Biochemist: The target is a bacterial cytochrome P460 domain-containing protein: MMRGSRLLTLLGGTLLALSTLPLRPTPAADPVPYPKGYRQWTHIKSMVIQPGHPLFEAFGGIHHIYANPKALTAYQKGAPFPDGSVIVFDLLEAKAEDGALVEGARKVVGVMVKDRRRYASTGGWGFEGFKGDTQERVVQDMNQCFGCHMSAKDTDYVFSRYRP

The starting antibody Fv is: VH: EVQLQQSGAELVKPGSSVKISCKTSGDTSTDYSINWVKQSHGKSLEWIGNIYPGKGITRYNQKFKGKATLTVDKSSSTAYIQLNSLTSEDSAVYYCARSYVGIFPDINGPFDYWGQGTTLTVSS VL: DIVMTQSPASLSASVGDTVTITCRASEFIYGPITWYQQKQGGSPQLLVYAGSFLGDAVPSRFSGSGSGTQFSLKINRLQPEDFGTYYCQHIITRPLAFGGGTKLEIK

How does it sit?

Structural biologist: Every structure and binding effect here is computed, not measured. Numbering is sequential along each chain; H: and L: mark the heavy and light chains, and unprefixed residues are the target's. CDR-H3 lies against Glu57 to Phe59, Val138 to Gln140, and Gln144. The light chain covers the helix from Asn143 to Cys148, and L:Arg94 forms a salt bridge with Glu57. Each trial modifies the incumbent, the best design so far, and is judged against it.

Biochemist: What does H:p.Tyr100Phe/L:p.Tyr49Ser/L:p.Phe53Lys do?

Structural biologist: Predicted binding is far weaker, and no reliable pose emerges. Framework L:Tyr49 normally hydrogen-bonds to Asp141 and Asn143, CDR-L2's L:Phe53 rests against Asn143 and Phe146, and CDR-H3's H:Tyr100 meets Gln144. Stripping two aromatic rings from this helix plausibly hurts, though no swap is isolated.

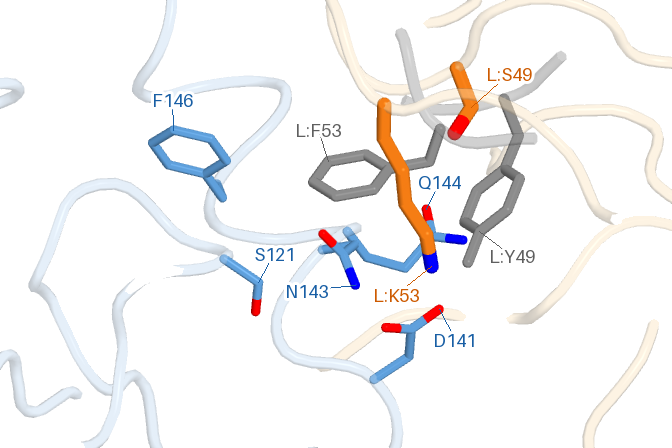
L:p.Tyr49Ser/L:p.Phe53Lys near Asp141, Asn143 and Phe146, with old side chains gray, new ones orange and target residues blue. Throughout, dashed lines are the polar contacts of just the one model drawn; the text counts only contacts that most of the models share.

Biochemist: And H:p.Phe104Leu/L:p.Pro32Ala/L:p.Ile92Arg?

Structural biologist: It ranks worse. In CDR-H3, leucine meets Val108 instead of Phe59. In CDR-L1, alanine gives up proline's packing against Gly147 and Cys148. New contacts, including CDR-L3's L:Arg92 against Pro54, apparently cannot compensate.

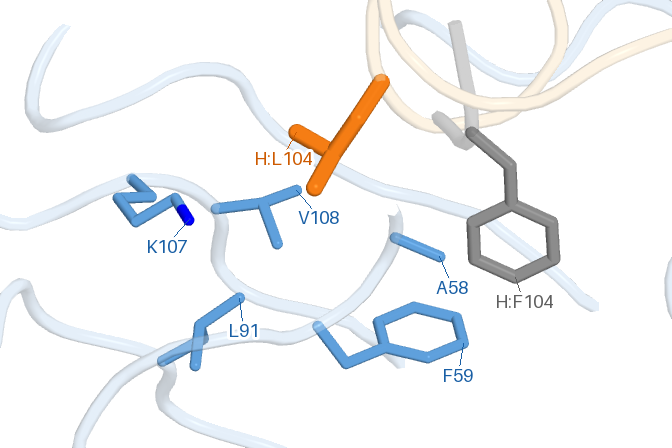
H:p.Phe104Leu beside Phe59 and Val108.

Biochemist: What about L:p.Gly31Ile in CDR-L1?

Structural biologist: This is a poorer predicted binder. Glycine grazes Cys148, and isoleucine merely brushes Leu55 as well. A branched side chain may restrict the loop's backbone while burying little surface.

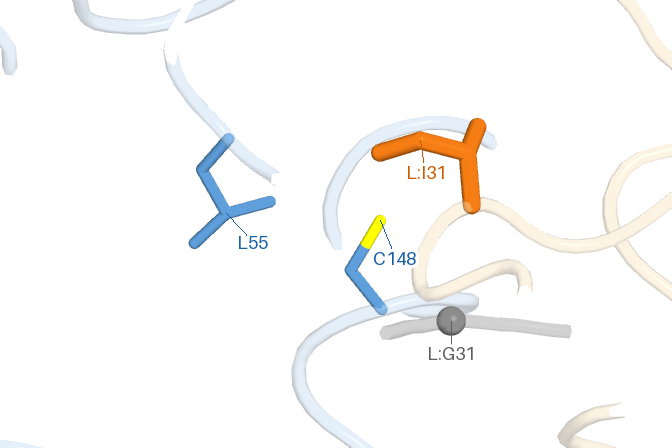
L:p.Gly31Ile beside Leu55 and Cys148.

Biochemist: How does H:p.Tyr100Phe/H:p.Ile103Glu/H:p.Ile107Met, all in CDR-H3, fare?

Structural biologist: It ranks far worse, with no dependable placement. In the incumbent, H:Ile103 lies against Gly129, Val138 and Val139, and H:Ile107 against Ala58. A charge beside those valines could be costly, but either accompanying swap may contribute.

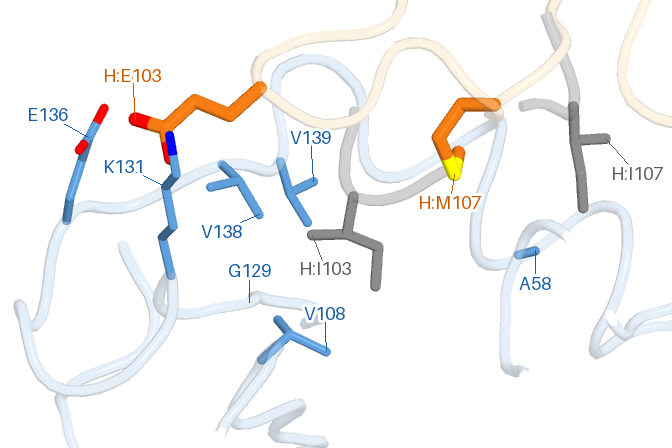
H:p.Ile103Glu/H:p.Ile107Met overlaid on the earlier pose, near Ala58, Val138 and Val139.

Biochemist: And H:p.Tyr100Lys/H:p.Gly102Met/L:p.Ile33Val?

Structural biologist: The modelled interface improves, making this the incumbent. H:Met102 packs against Gln144, whereas glycine only skims Val138. H:Lys100 meets Gln140 in place of tyrosine's Gln144, while CDR-H1 loses its Gln140 contacts. Methionine's flexible, nonpolar chain may cover the helix better, but the credit cannot be divided. CDR-L1's L:Val33, like the isoleucine, makes no steady contact.

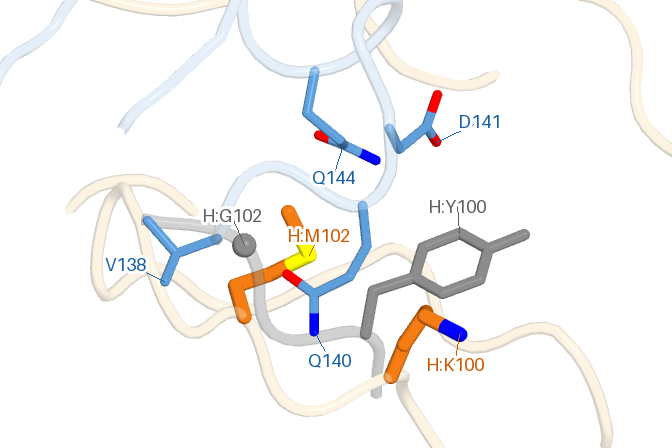
H:p.Tyr100Lys/H:p.Gly102Met near Gln140 and Gln144.

Biochemist: What comes of H:p.Ile103His/H:p.Asp106Ile/L:p.Ala50Thr?

Structural biologist: It is predicted to bind more weakly. Histidine keeps isoleucine's Gln140 contacts but loses Val138, and H:Val101 loses its backbone hydrogen bond to Gln140. H:Ile106 stays peripheral. The losses seem to outweigh CDR-L2's L:Thr50 reaching Gly147 and a new salt bridge from H:Arg59 to Glu57.

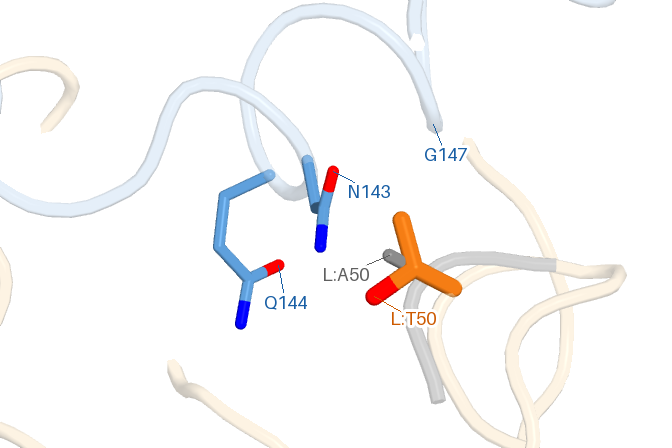
L:p.Ala50Thr near Asn143, Gln144 and Gly147.

Biochemist: What about L:p.Pro32Asn alone?

Structural biologist: Predicted binding is stronger, and this becomes the incumbent. Proline rests against Gly147 and Cys148; asparagine keeps the Gly147 contact and adds a backbone-to-backbone hydrogen bond there. Nearby, L:Tyr30 leaves Pro54 and gains Cys148, Ser151 and Phe159. Proline has a rigid ring and no amide hydrogen, so the gain may owe more to freeing the backbone than to asparagine's side chain.

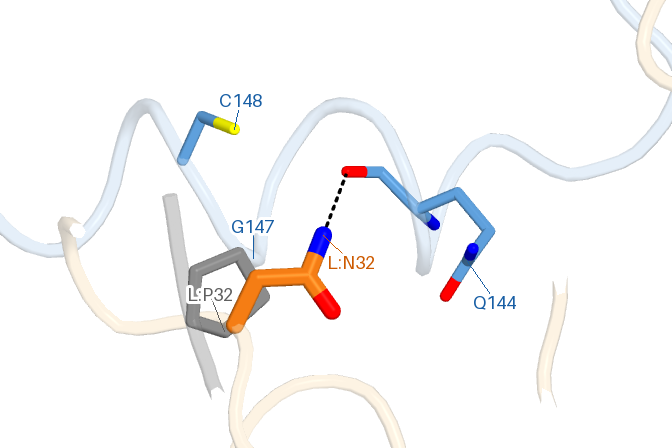
L:p.Pro32Asn beside Gly147 and Cys148.

Biochemist: How about H:p.Phe104Pro/H:p.Gly109Gln/L:p.Asn32Gly?

Structural biologist: The modelled interface deteriorates sharply. The incumbent's H:Phe104 nestles among Phe59, Phe89, Val108 and Val138, whereas proline meets Lys131. L:Gly32 loses the Gly147 hydrogen bond, and L:Tyr30 slips off Cys148 and Ser151. Vacating the hydrophobic pocket and loosening CDR-L1 probably cost more than CDR-H3's H:Gln109 recovers against Gln144.

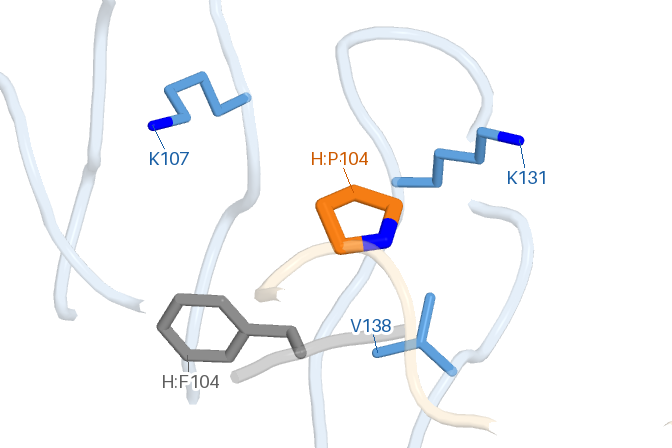
H:p.Phe104Pro near Lys131 and Val138, with the old binder overlaid on the new pose.

Biochemist: And H:p.Ile103Asn?

Structural biologist: It ranks about the same, so the incumbent stays. Asparagine retains the Val138 contact and adds packing and a backbone hydrogen bond with Gln140. The site seems to tolerate a neutral polar residue, perhaps with the new bond offsetting the cost of shedding water.

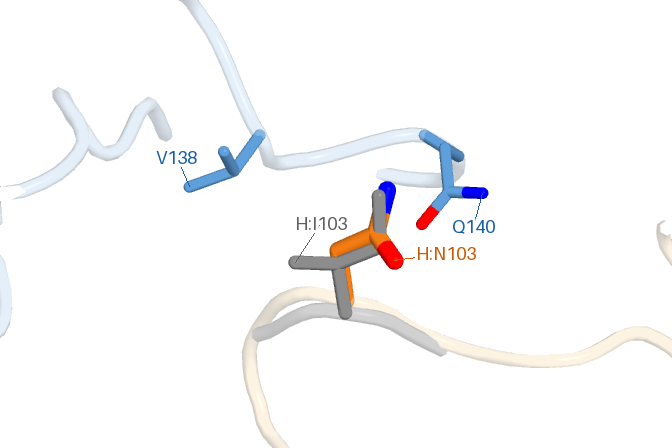
H:p.Ile103Asn beside Val138 and Gln140.

Biochemist: What does the framework swap L:p.Tyr49Asp do?

Structural biologist: The result is a much poorer predicted binder. Tyrosine's packing and hydrogen bond with Asn143 disappear. Aspartate bonds to Gln144 but sits close to Asp141, so charge repulsion likely compounds the loss of the ring.

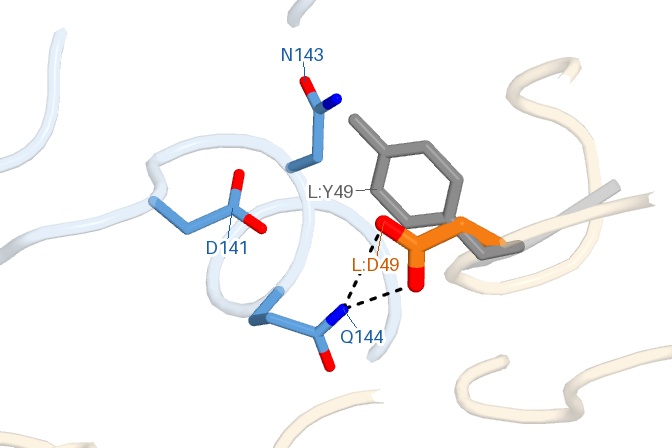
L:p.Tyr49Asp near Asp141, Asn143 and Gln144.

Biochemist: And the trial of L:p.Gly51Ala/L:p.Ser52Gln/L:p.Thr93Ser?

Structural biologist: Predicted binding is essentially unchanged, and the swaps are not kept. In CDR-L2, L:Ala51 gains contact with Met150, which L:Gln52 only grazes. CDR-L3's L:Ser93 brushes Pro54, as threonine does. Packing lost at Gly147 and Ser151 may cancel the gains.

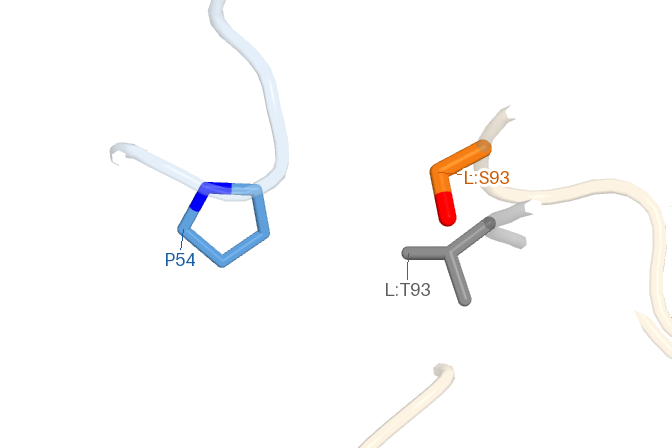
L:p.Thr93Ser beside Pro54.

Biochemist: What happens with L:p.Tyr30Pro?

Structural biologist: Predicted binding is weaker. Tyrosine spans Cys148, Ser151 and Phe159, while proline reaches just Leu55. Neighbouring L:Gly31 also loses its backbone hydrogen bond with Gly147, suggesting that both ring coverage and loop shape matter.

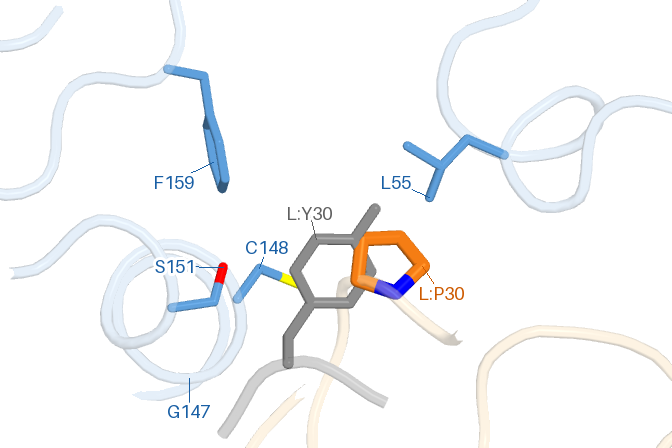
L:p.Tyr30Pro near Leu55, Cys148, Ser151 and Phe159.

Biochemist: And L:p.Phe28Tyr/L:p.Tyr30Asp/L:p.Ala50Ile?

Structural biologist: It ranks far worse and cannot be placed with confidence. The incumbent's L:Phe28, in CDR-L1, leans on Ser151 alongside L:Tyr30. Aspartate seems ill suited to tyrosine's largely nonpolar patch, and isoleucine might crowd the helix that L:Ala50 skims.

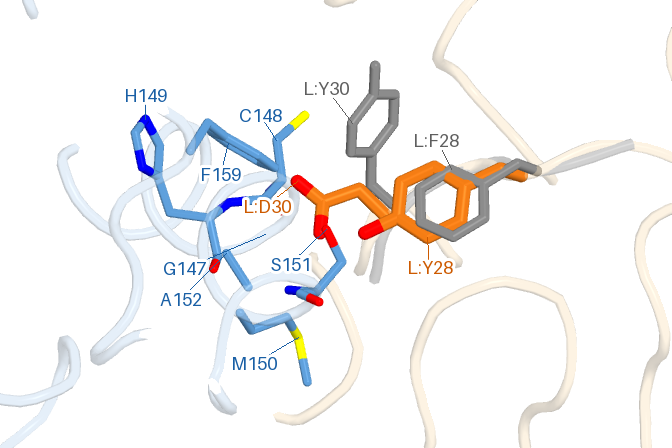
L:p.Phe28Tyr/L:p.Tyr30Asp overlaid on the earlier pose, near Cys148, Ser151 and Phe159.

Biochemist: What about H:p.Val101His/L:p.Tyr30Gln/L:p.Phe53Leu?

Structural biologist: It is predicted to bind far more weakly. The swaps remove aromatic rings from beside Phe159 and Phe146 and alter a CDR-H3 residue whose backbone bonds to Gln140. Without a trustworthy pose, the contacts cannot say which matters most.

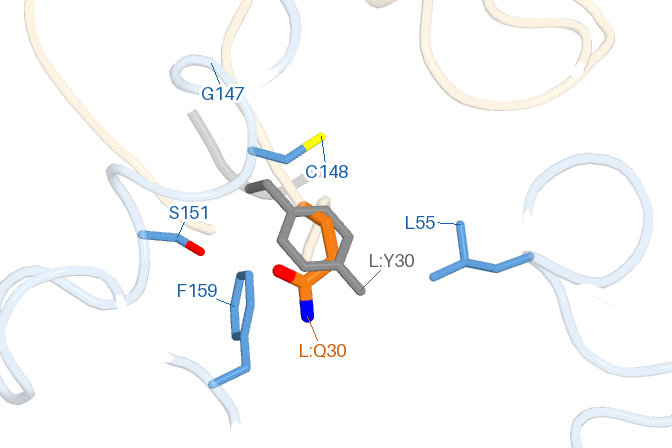
L:p.Tyr30Gln overlaid on the earlier pose, near Cys148, Ser151 and Phe159.

Biochemist: How does H:p.Phe104Met/H:p.Gly109Asp/L:p.Gly31Phe do?

Structural biologist: Predicted binding is much weaker, and the pose is uncertain. Methionine replaces the pocket's aromatic ring, aspartate brings charge to a position near Gln144, and phenylalanine adds bulk where the backbone bonds to Gly147. Any could hurt; the earlier isoleucine swap also suggests that L:Gly31 is best left small.

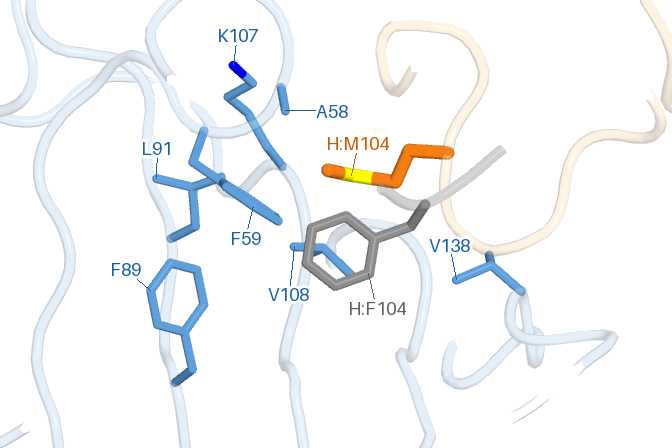
H:p.Phe104Met among Phe59, Phe89, Val108 and Val138.

Biochemist: And H:p.Lys100Tyr/H:p.Met102Gly/L:p.Asn32Pro?

Structural biologist: The modelled interface deteriorates with these starting residues restored. H:Tyr100 hydrogen-bonds to Asp141 and Gln144, whereas the incumbent's lysine only grazes Gln140. However, methionine's Gln144 packing and L:Asn32's backbone bond vanish, and L:Tyr30 leaves Cys148, Ser151 and Phe159. Together, those contacts appear worth more than the regained hydrogen bonds.

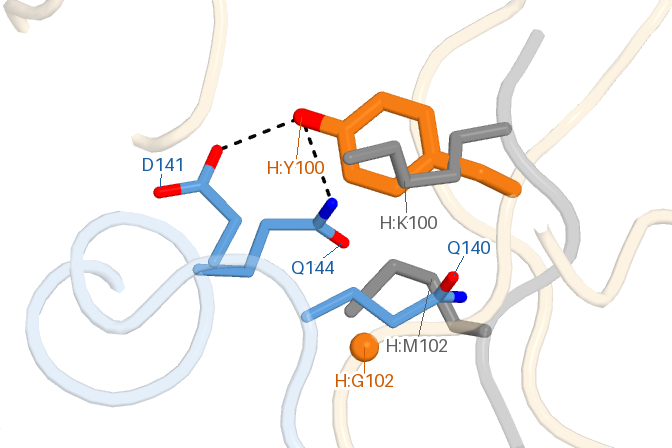
H:p.Lys100Tyr/H:p.Met102Gly near Gln140, Asp141 and Gln144.

Biochemist: Which design is best overall?

Structural biologist: The one carrying H:p.Tyr100Lys/H:p.Gly102Met/L:p.Pro32Asn/L:p.Ile33Val, a far better predicted binder than the start: VH: EVQLQQSGAELVKPGSSVKISCKTSGDTSTDYSINWVKQSHGKSLEWIGNIYPGKGITRYNQKFKGKATLTVDKSSSTAYIQLNSLTSEDSAVYYCARSKVMIFPDINGPFDYWGQGTTLTVSS VL: DIVMTQSPASLSASVGDTVTITCRASEFIYGNVTWYQQKQGGSPQLLVYAGSFLGDAVPSRFSGSGSGTQFSLKINRLQPEDFGTYYCQHIITRPLAFGGGTKLEIK

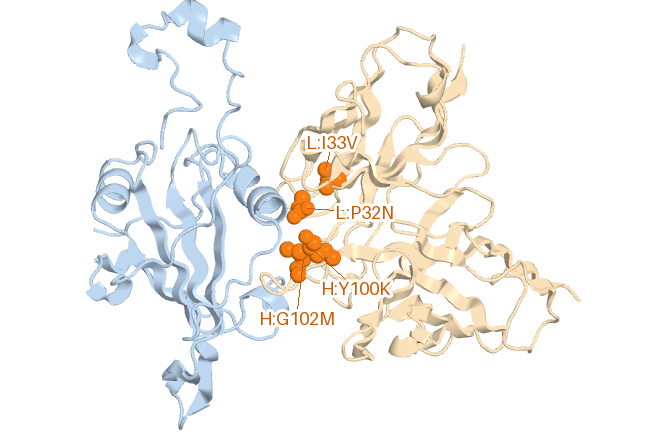
The final complex, with the target pale blue, the binder pale orange and side chains that differ from the start as orange spheres.

Biochemist: So what does this target want?

Structural biologist: The predictions favor aromatic anchors: H:Phe104 in the hydrophobic pocket around Phe59, L:Tyr30 across Cys148, Ser151 and Phe159, and L:Tyr49 and L:Phe53 around Asn143. They also favor a CDR-L1 backbone that bonds to Gly147, as L:Gly31 and L:Asn32 allow. H:Met102 against Gln144, H:Val101's backbone at Gln140 and L:Arg94's positive charge at Glu57 support the interface, though their individual worth is untested. H:Ile103 can give way to asparagine. The predictions argue against negative charge near Asp141, bulk replacing L:Gly31, proline replacing L:Tyr30 or L:Asn32, and trading away the aromatic anchors.